The target was the DUF1707 domain-containing protein from Actinopolymorpha rutila.

Target sequence: MTEAMTGAEMFLVRIGDAERGTCLDALTEHHRYGRLSAEECDRRQQAALEALTAADLGRLVADLPSLPTGVDRRVRRLAAR

Starting antibody Fv, numbered sequentially along each chain: VH: DVQLQESGPGLVKPSQSLSLTCSVTGYSITSVDEWNWIRQFPGNKLEWMGYIDDDGDTNYNPSLKNRVSITRDTSKNQFFLKLNSVTAEDTARYYCTRQDFPIFYWGQGTLVTVSA VL: DIVMTQSQKFMSTSVGDRVSITCKASQNVLHQLAWYQQKPGQSPKLLIYSTSSRHTGVPDRFTGSGSGTDFTLTINNMKSEDLADYFCQQIHNDPYTFGAGTKLELK

The predicted pose of the binder on its target:
């Protein structure tokens, strides 16, 4: 077992393709609601594809107002866990 | 570990209200989740009825035309379905479900028959 | 409401076959699509979520594909235990809606 100076690797919460995909869908909805330009949406979607933790995904919507959609609720709930 | 169990009367007369309880064990209903009611009609059609969330806010299927209310008792770790003014068309198996993103977990379901 | 259409109510099949069950959404649901299996007397069991992700314990002969409005559940090397009803569900927008189901039967 490798020990890290911060301990972060021992407590890292991992996510899978389903969680990343839901974040991609949420970002698409924020773009549809006019909260993101096409360029910013693309950048955030690229970051979602590279995400390793729920916190990584949560940061991608944290500065956006909530939407009344299931995908937005799911991403925010995932990050709050 | 987490279990959802539906309970309530199996027979309800037309024009009365249907009331069901979902008892949750192994997990708090105040944790970040959606706590749903889904029903399945004869012929297998499934209908999402609505949820109550961890903040106590509700969201209902508009097809139920304000006949539905979902409430909770956090001290008992239970949530409830009330459906008013029932008809034979409300005969169905009623499930309580938990949405644990992105997955719904289902109780066993309880049959409710609406008959005179 | 987003209408989910499973155009075939019944499908006849044989053990060992490759079976494809389709589901069409009336509006774009992106990837927010799940597939359930239901046997008589049981609650629905999740097979696939987010279009193509298998739920824990689901055999790899079950695969999901599609996006947007057109979705497919494929069973490779069909087994007798796979005879069941299959439902799609979208969870993109409220109200969350289901297809009417497809019943797999032996030929």
């Amino acid at each position: 077992m490798t020990e890290a100076m911060t301990g972060a690797e021992m407590f890292l919460v991992r996510i899978g393709d389903a969680e990343r995909g839901t974040c991609l869908d949420a970002l698409t909805e924020h773009h549809r609601y006019g909260r993101l330009s096409a360029e910013e949406c693309d950048r955030r979607q690229q970051a979602a594809l590279e995400a390793l933790t729920a916190a990584d995904l949560g940061r991608l919507v944290a500065d956006l107002p909530s939407l009344p959609t299931g995908v937005d609720r799911r991403v925010r709930r995932l990050a709050a866990r | 570990d987490v279990q959802l169990q539906e309970s309530g009367p199996g027979l309800v007369k037309p024009s009365q209200s249907l009331s069901l309880t979902c008892s949750v064990t192994g997990y708090s209903i105040t944790s970040v989740d959606e706590w749903n009611w889904i029903r399945q009609f004869p012929g297998n059609k499934l209908e999402w009825m609505g949820y109550i969330d961890d903040d106590g806010d509700t969201n209902y299927n508009p097809s139920l035309k304000n006949r539905v209310s979902i409430t909770r008792d956090t001290s008992k770790n239970q949530f409830f379905l009330k459906l008013n003014s029932v008809t034979a068309e409300d005969t169905a198996r009623y499930y309580c479900t938990r949405q644990d993103f992105p997955i719904f977990y289902w109780g066993q379901g309880t049959l409710v028959t609406v008959s005179a | 409401d987003i209408v989910m259409t499973q155009s075939q109510k019944f499908m006849s099949t044989s053990v060992g076959d490759r079976v494809s069950i389709t589901c069409k959404a009336s509006q774009n649901v992106l990837h927010q699509l799940a597939w359930y299996q239901q046997k008589p007397g049981q609650s629905p069991k999740l097979l696939i979520y987010s279009t193509s992700s298998r739920h824990t314990g689901v055999p790899d002969r079950f695969t999901g594909s599609g996006s947007g409005t057109d979705f497919t559940l494929t069973i490779n090397n069909m087994k007798s235990e796979d005879l069941a009803d299959y439902f799609c569900q979208q969870i993109h927008n409220d109200p969350y809606t289901f297809g009417a189901g497809t019943k797999l039967e032996l030929k």

All structures and binding effects here were computed and would need confirmation by experiment.

## Design 1

This design had tyrosine in place of heavy-chain Phe101, which packed against target Glu19, Thr22, Arg74 and Leu78, and arginine in place of light-chain Ser53, which grazed target Ala18. On this prediction, the pair would make binding much weaker than at the start. No reliable pose emerged, and neither replacement could be singled out.

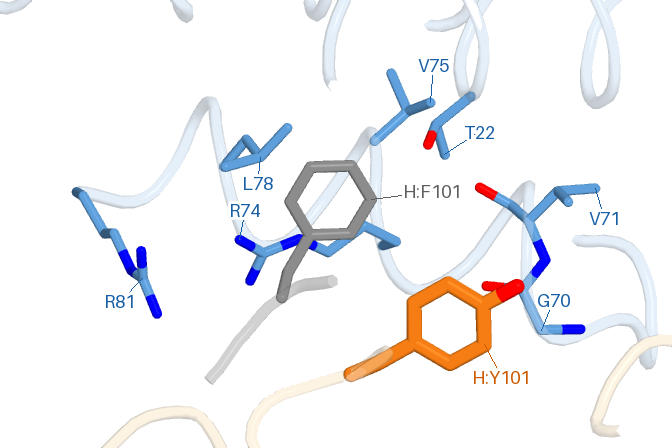
Tyrosine in place of heavy-chain Phe101 near target Thr22, Arg74 and Leu78, with the old side chain gray, the new orange and the target blue. These views use one predicted model apiece and draw its polar contacts as dashes; a bond that most other predictions lack is treated as absent in the text.

## Design 2

Glycine in place of heavy-chain Asn59 removed a marginal contact with target Arg73. Predicted binding rose above that of the starting design, and the glycine was kept. It made no stable contact itself, but light-chain His92 gained a hydrogen bond to target Glu29 and light-chain Tyr96 packed against target Gly70, while heavy-chain Phe101 lost target Thr22. The benefit was probably indirect.

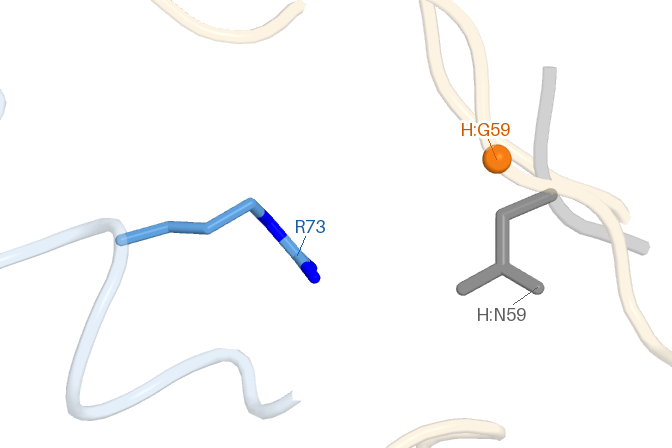
Glycine in place of heavy-chain Asn59, with target Arg73.

## Design 3

Phenylalanine was tried in place of light-chain Leu30, which rested against target Asp25 and Thr28. Modelled engagement of the target waned sharply relative to the best design so far. The complex could not be placed reliably; a rigid ring may have fitted this helix surface poorly.

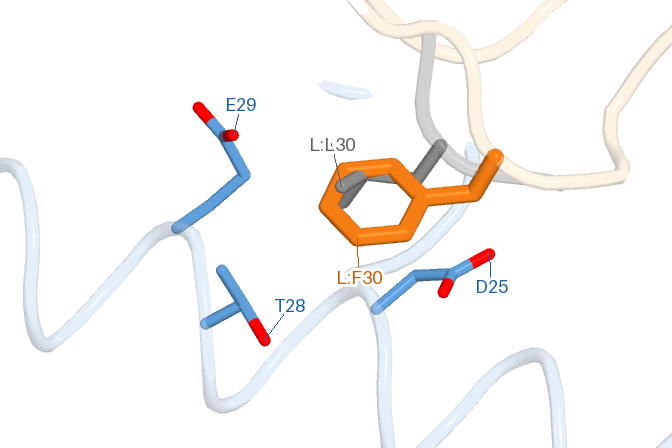
Phenylalanine in place of light-chain Leu30, with target Asp25, Thr28 and Glu29.

## Design 4

Arginine in place of light-chain Leu30 altered the same contacts with target Asp25 and Thr28. Predicted binding strength seemed far lower than for the best design so far. Despite nearby acidic target residues, the positive charge yielded no dependable pose. Both replacements were larger than leucine, suggesting limited room.

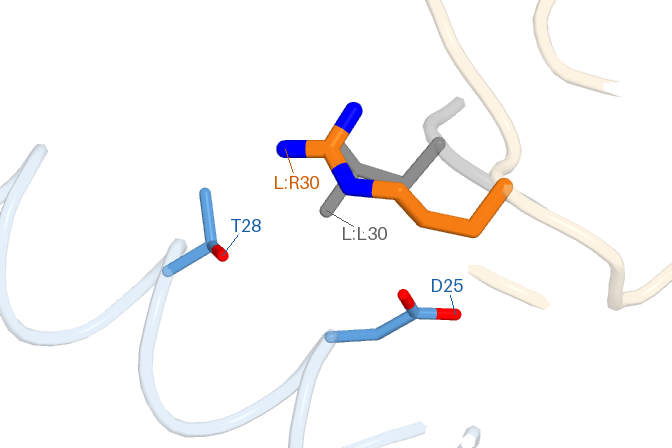
Arginine in place of light-chain Leu30, with target Asp25 and Thr28.

## Design 5

The light chain received phenylalanine in place of Tyr49, which touched target Ala18, and valine in place of Tyr96, which packed against target Gly70 and hydrogen-bonded to Arg73 and Arg74. Computed binding trailed far behind that of the best design so far. The pose was uncertain. Valine could not supply those hydrogen bonds, a plausible cause, though it was not tested alone.

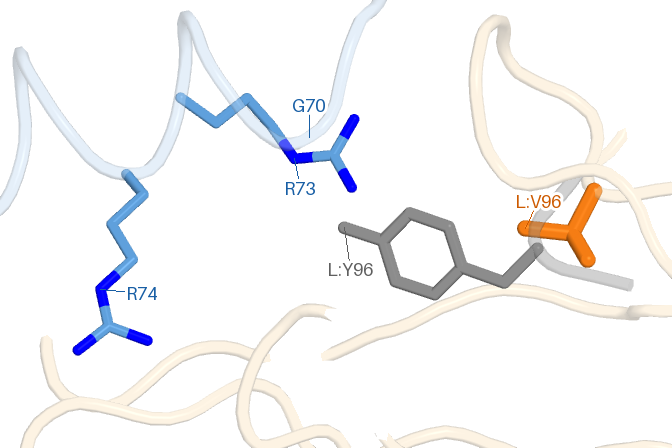
Valine in place of light-chain Tyr96, with target Gly70, Arg73 and Arg74.

## Design 6

Serine was put in place of heavy-chain Pro102, which had no consistent target contact. On this prediction, it would make binding stronger than for the best design so far, and it was carried forward. Serine only brushed target Thr22 and Arg74, but heavy-chain Phe101 regained Thr22, and heavy-chain Asp53 and Asp54 formed salt bridges with target Arg77. Removing proline's backbone constraint may have let the loop settle.

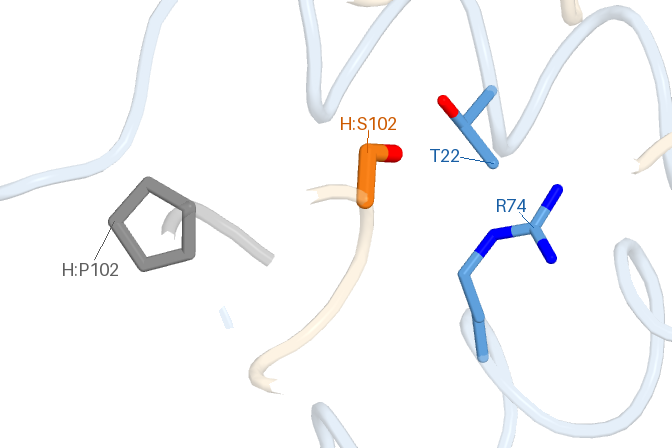
Serine in place of heavy-chain Pro102, with target Thr22 and Arg74 and the earlier binder overlaid on the new pose.

## Design 7

Tryptophan stood in place of heavy-chain Phe101, which lay against target Glu19, Thr22, Arg74 and Leu78. Predicted binding was far down on the best design so far. Tryptophan touched the same residues, but heavy-chain Glu34 and Asp100 lost their salt bridges to target Arg77 and Arg81, respectively. The larger ring probably displaced neighbouring charge pairs.

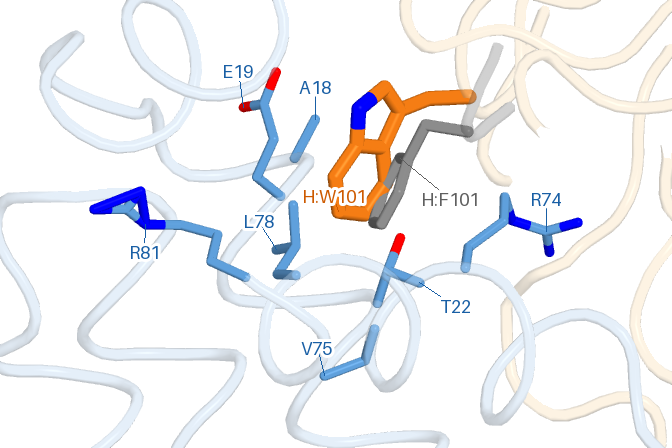
Tryptophan in place of heavy-chain Phe101, with target Glu19, Thr22, Arg74 and Leu78.

## Design 8

Tyrosine was tried in place of light-chain Gln32, which hydrogen-bonded to target Thr22, Asp25 and Arg74 and packed against Thr22 and Val71. Computed engagement fell steeply from that of the best design so far. No trustworthy pose resulted. Glutamine's amide can donate and accept hydrogen bonds at once, in a geometry that tyrosine probably could not reproduce.

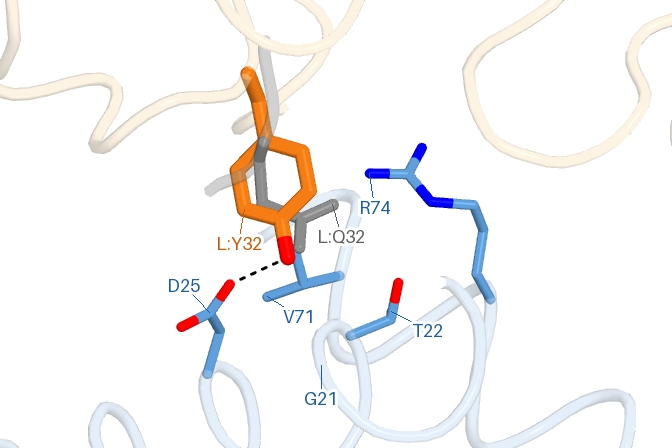
Tyrosine in place of light-chain Gln32, with target Thr22, Asp25, Val71 and Arg74.

## Design 9

Methionine in place of heavy-chain Phe101, which spanned target Glu19, Thr22, Arg74 and Leu78, accompanied serine in place of light-chain Asn93, which grazed target Glu29 and Thr69. Modelled binding strength seemed lower than for the best design so far. Methionine kept Arg74 and Leu78 and reached Arg81 but left Glu19 and Thr22; serine skimmed target Thr69 and Gly70. Lost ring packing was a likely, though not isolated, cause.

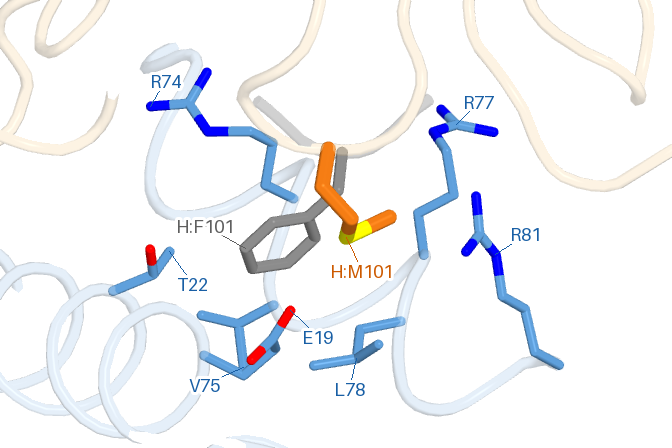
Methionine in place of heavy-chain Phe101, with target Arg74, Leu78 and Arg81.

## Design 10

Serine was put in place of heavy-chain Asp53, which formed a salt bridge with target Arg77. Predicted binding resembled that of the best design so far, which was retained. Serine hardly reached Arg77, but heavy-chain Glu34 and Asp54 also paired with that arginine, perhaps making one bridge dispensable.

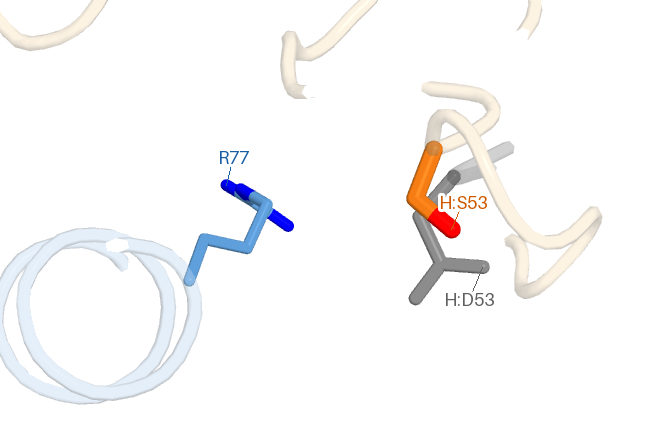
Serine in place of heavy-chain Asp53, with target Arg77.

## Design 11

Asparagine stood in place of heavy-chain Ser102, which lightly touched target Thr22 and Arg74. On this prediction, binding would be about the same as for the best design so far, so serine stayed. Asparagine hydrogen-bonded to both residues, but heavy-chain Glu34 lost its packing and salt bridge with target Arg77, possibly cancelling the gain.

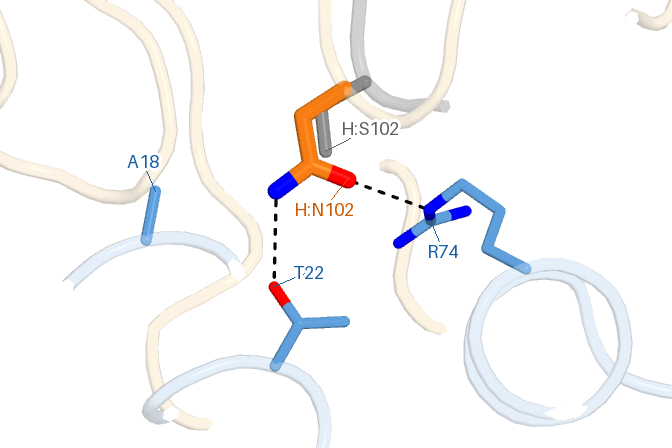
Asparagine in place of heavy-chain Ser102, with target Thr22 and Arg74.

## Design 12

Glutamate in place of heavy-chain Gln99, which grazed target Arg74, was combined with leucine in place of light-chain His92, which hydrogen-bonded to and packed against target Glu29 and shared a backbone hydrogen bond with Val71. Predicted binding was up on the best design so far, and both replacements were kept.

Glutamate formed a salt bridge with Arg74. Leucine gave up the hydrogen bond to Glu29 but packed against Glu29 and Val71, keeping the backbone bond. Heavy-chain Phe101 also gained contact with target Ala18 and a backbone hydrogen bond to Arg74. Charge pairing, nonpolar packing or both could have helped.

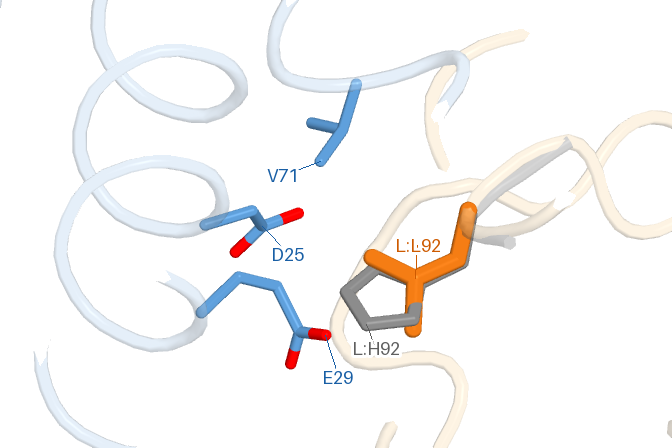
Leucine in place of light-chain His92, with target Asp25, Glu29 and Val71.

## Design 13

Tyrosine alone was tried in place of heavy-chain Phe101, which now contacted target Ala18, Glu19, Thr22, Arg74 and Leu78. Modelled engagement waned relative to the best design so far. Tyrosine hydrogen-bonded to the Glu19 backbone but lost the Ala18 contact and the backbone bond to Arg74. The site seemed to fit phenylalanine too closely to take an added hydroxyl without cost.

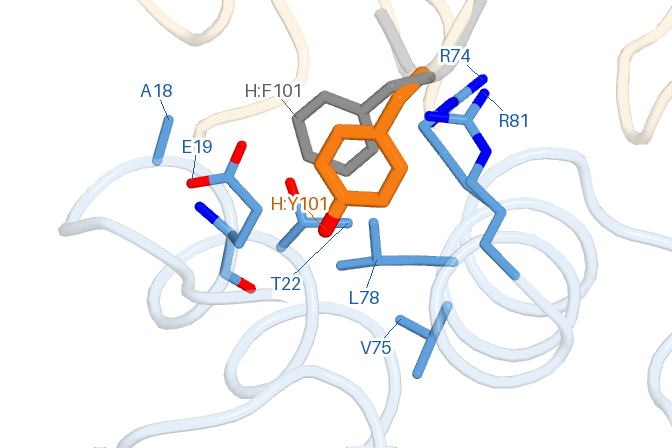
Tyrosine in place of heavy-chain Phe101, with target Ala18, Glu19, Thr22, Arg74 and Leu78.

## Design 14

The light chain received proline in place of His31, whose backbone and side chain hydrogen-bonded to target Asp25, and aspartate in place of Gln32, which bonded to target Thr22, Asp25 and Arg74. Computed binding strength seemed far lower than for the best design so far. No credible pose was found. Proline lacks a backbone hydrogen-bond donor and aspartate could repel Asp25, so either may have contributed.

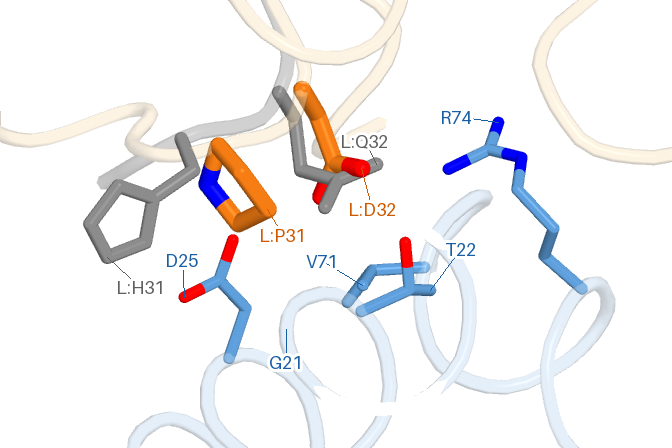
Proline and aspartate in place of light-chain His31 and Gln32, overlaid on the earlier pose, with target Thr22, Asp25 and Arg74.

## Design 15

Tryptophan in place of heavy-chain Phe101 came with serine in place of light-chain Gln32; both original residues touched target Thr22 and Arg74, among others. Predicted binding fell well short of that of the best design so far. Tryptophan packed only against target Glu19 and Leu78, and serine kept only the hydrogen bond to target Asp25. One was probably too bulky and the other too short, though their effects were not separated.

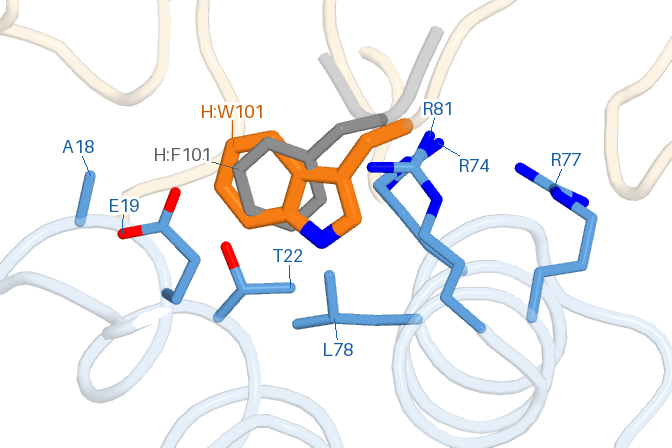
Tryptophan in place of heavy-chain Phe101, with target Glu19, Thr22, Arg74 and Leu78.

## Design 16

This design had lysine in place of heavy-chain Phe101, which lay between the target helices bearing Thr22 and Arg74, and threonine in place of light-chain Leu92, which packed against target Glu29 and Val71. On this prediction, the pair would bind much more weakly than the best design so far. The pose was unresolved. Lysine may have been repelled by Arg74, and threonine offered less nonpolar surface.

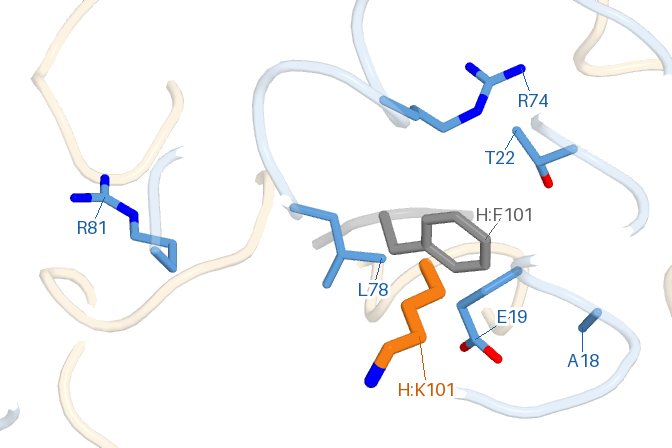
Lysine in place of heavy-chain Phe101, with target Glu19, Thr22, Arg74 and Leu78.

## Design 17

The light chain received asparagine in place of Asp94, which paired with target Arg73 and hydrogen-bonded to the Gly70 backbone, and arginine in place of Tyr96, which bonded to target Arg73 and Arg74. Predicted binding was down on the best design so far. Asparagine merely grazed target Pro68, and the new arginine sat close to the like-charged Arg74. Both replacements made the binder more positive, which probably suited this basic patch poorly.

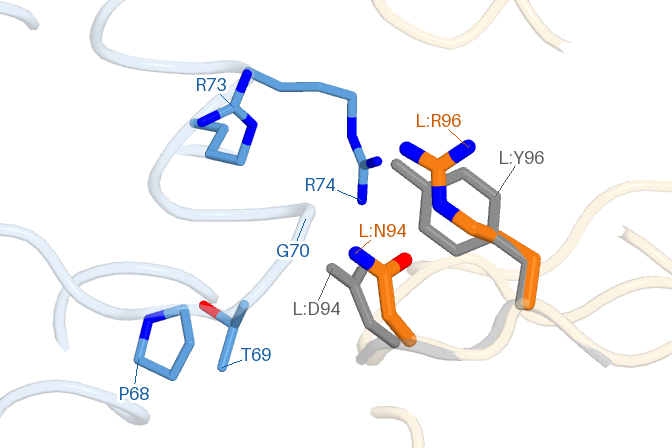
Asparagine and arginine in place of light-chain Asp94 and Tyr96, with target Pro68, Gly70, Arg73 and Arg74.

## Final design and target preferences

Design 12 was the best overall, carrying heavy-chain Gly59, Glu99 and Ser102 and light-chain Leu92. Its interface was modelled with confidence, and its predicted binding was far stronger than at the start.

Final sequences: VH: DVQLQESGPGLVKPSQSLSLTCSVTGYSITSVDEWNWIRQFPGNKLEWMGYIDDDGDTGYNPSLKNRVSITRDTSKNQFFLKLNSVTAEDTARYYCTREDFSIFYWGQGTLVTVSA VL: DIVMTQSQKFMSTSVGDRVSITCKASQNVLHQLAWYQQKPGQSPKLLIYSTSSRHTGVPDRFTGSGSGTDFTLTINNMKSEDLADYFCQQILNDPYTFGAGTKLELK

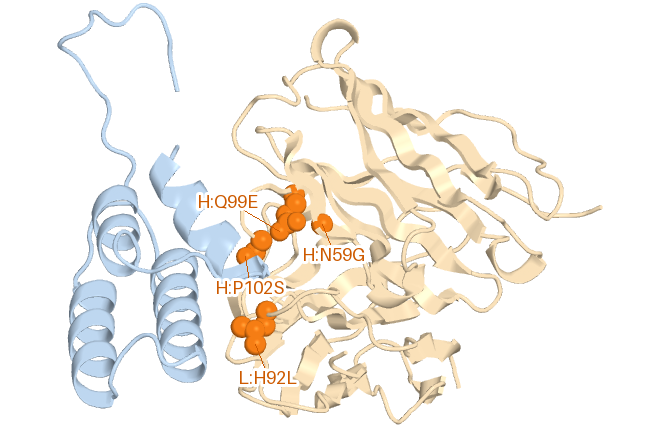
The final complex, with the target pale blue, the binder pale orange and side chains that differ from the start as orange spheres.

The predictions favored acidic side chains facing the target's arginines: heavy-chain Glu34 at Arg73 and Arg77, Glu99 at Arg74, Asp33 and Asp100 at Arg81, and light-chain Asp94 at Arg73. The bridge from heavy-chain Asp53 appeared dispensable. Phenylalanine was preferred at heavy-chain 101, between the two target helices, with serine or asparagine at 102 and glycine at 59.

On the light chain, the favored design had leucines at 30 and 92 for packing, with His31 and Gln32 hydrogen-bonding around target Asp25 and Tyr96 to target Arg73 and Arg74. The predictions argued against extra bulk at heavy-chain 101 or light-chain 30, against disturbing the Gln32 network and, from paired replacements only, against positive charge near the target's arginines.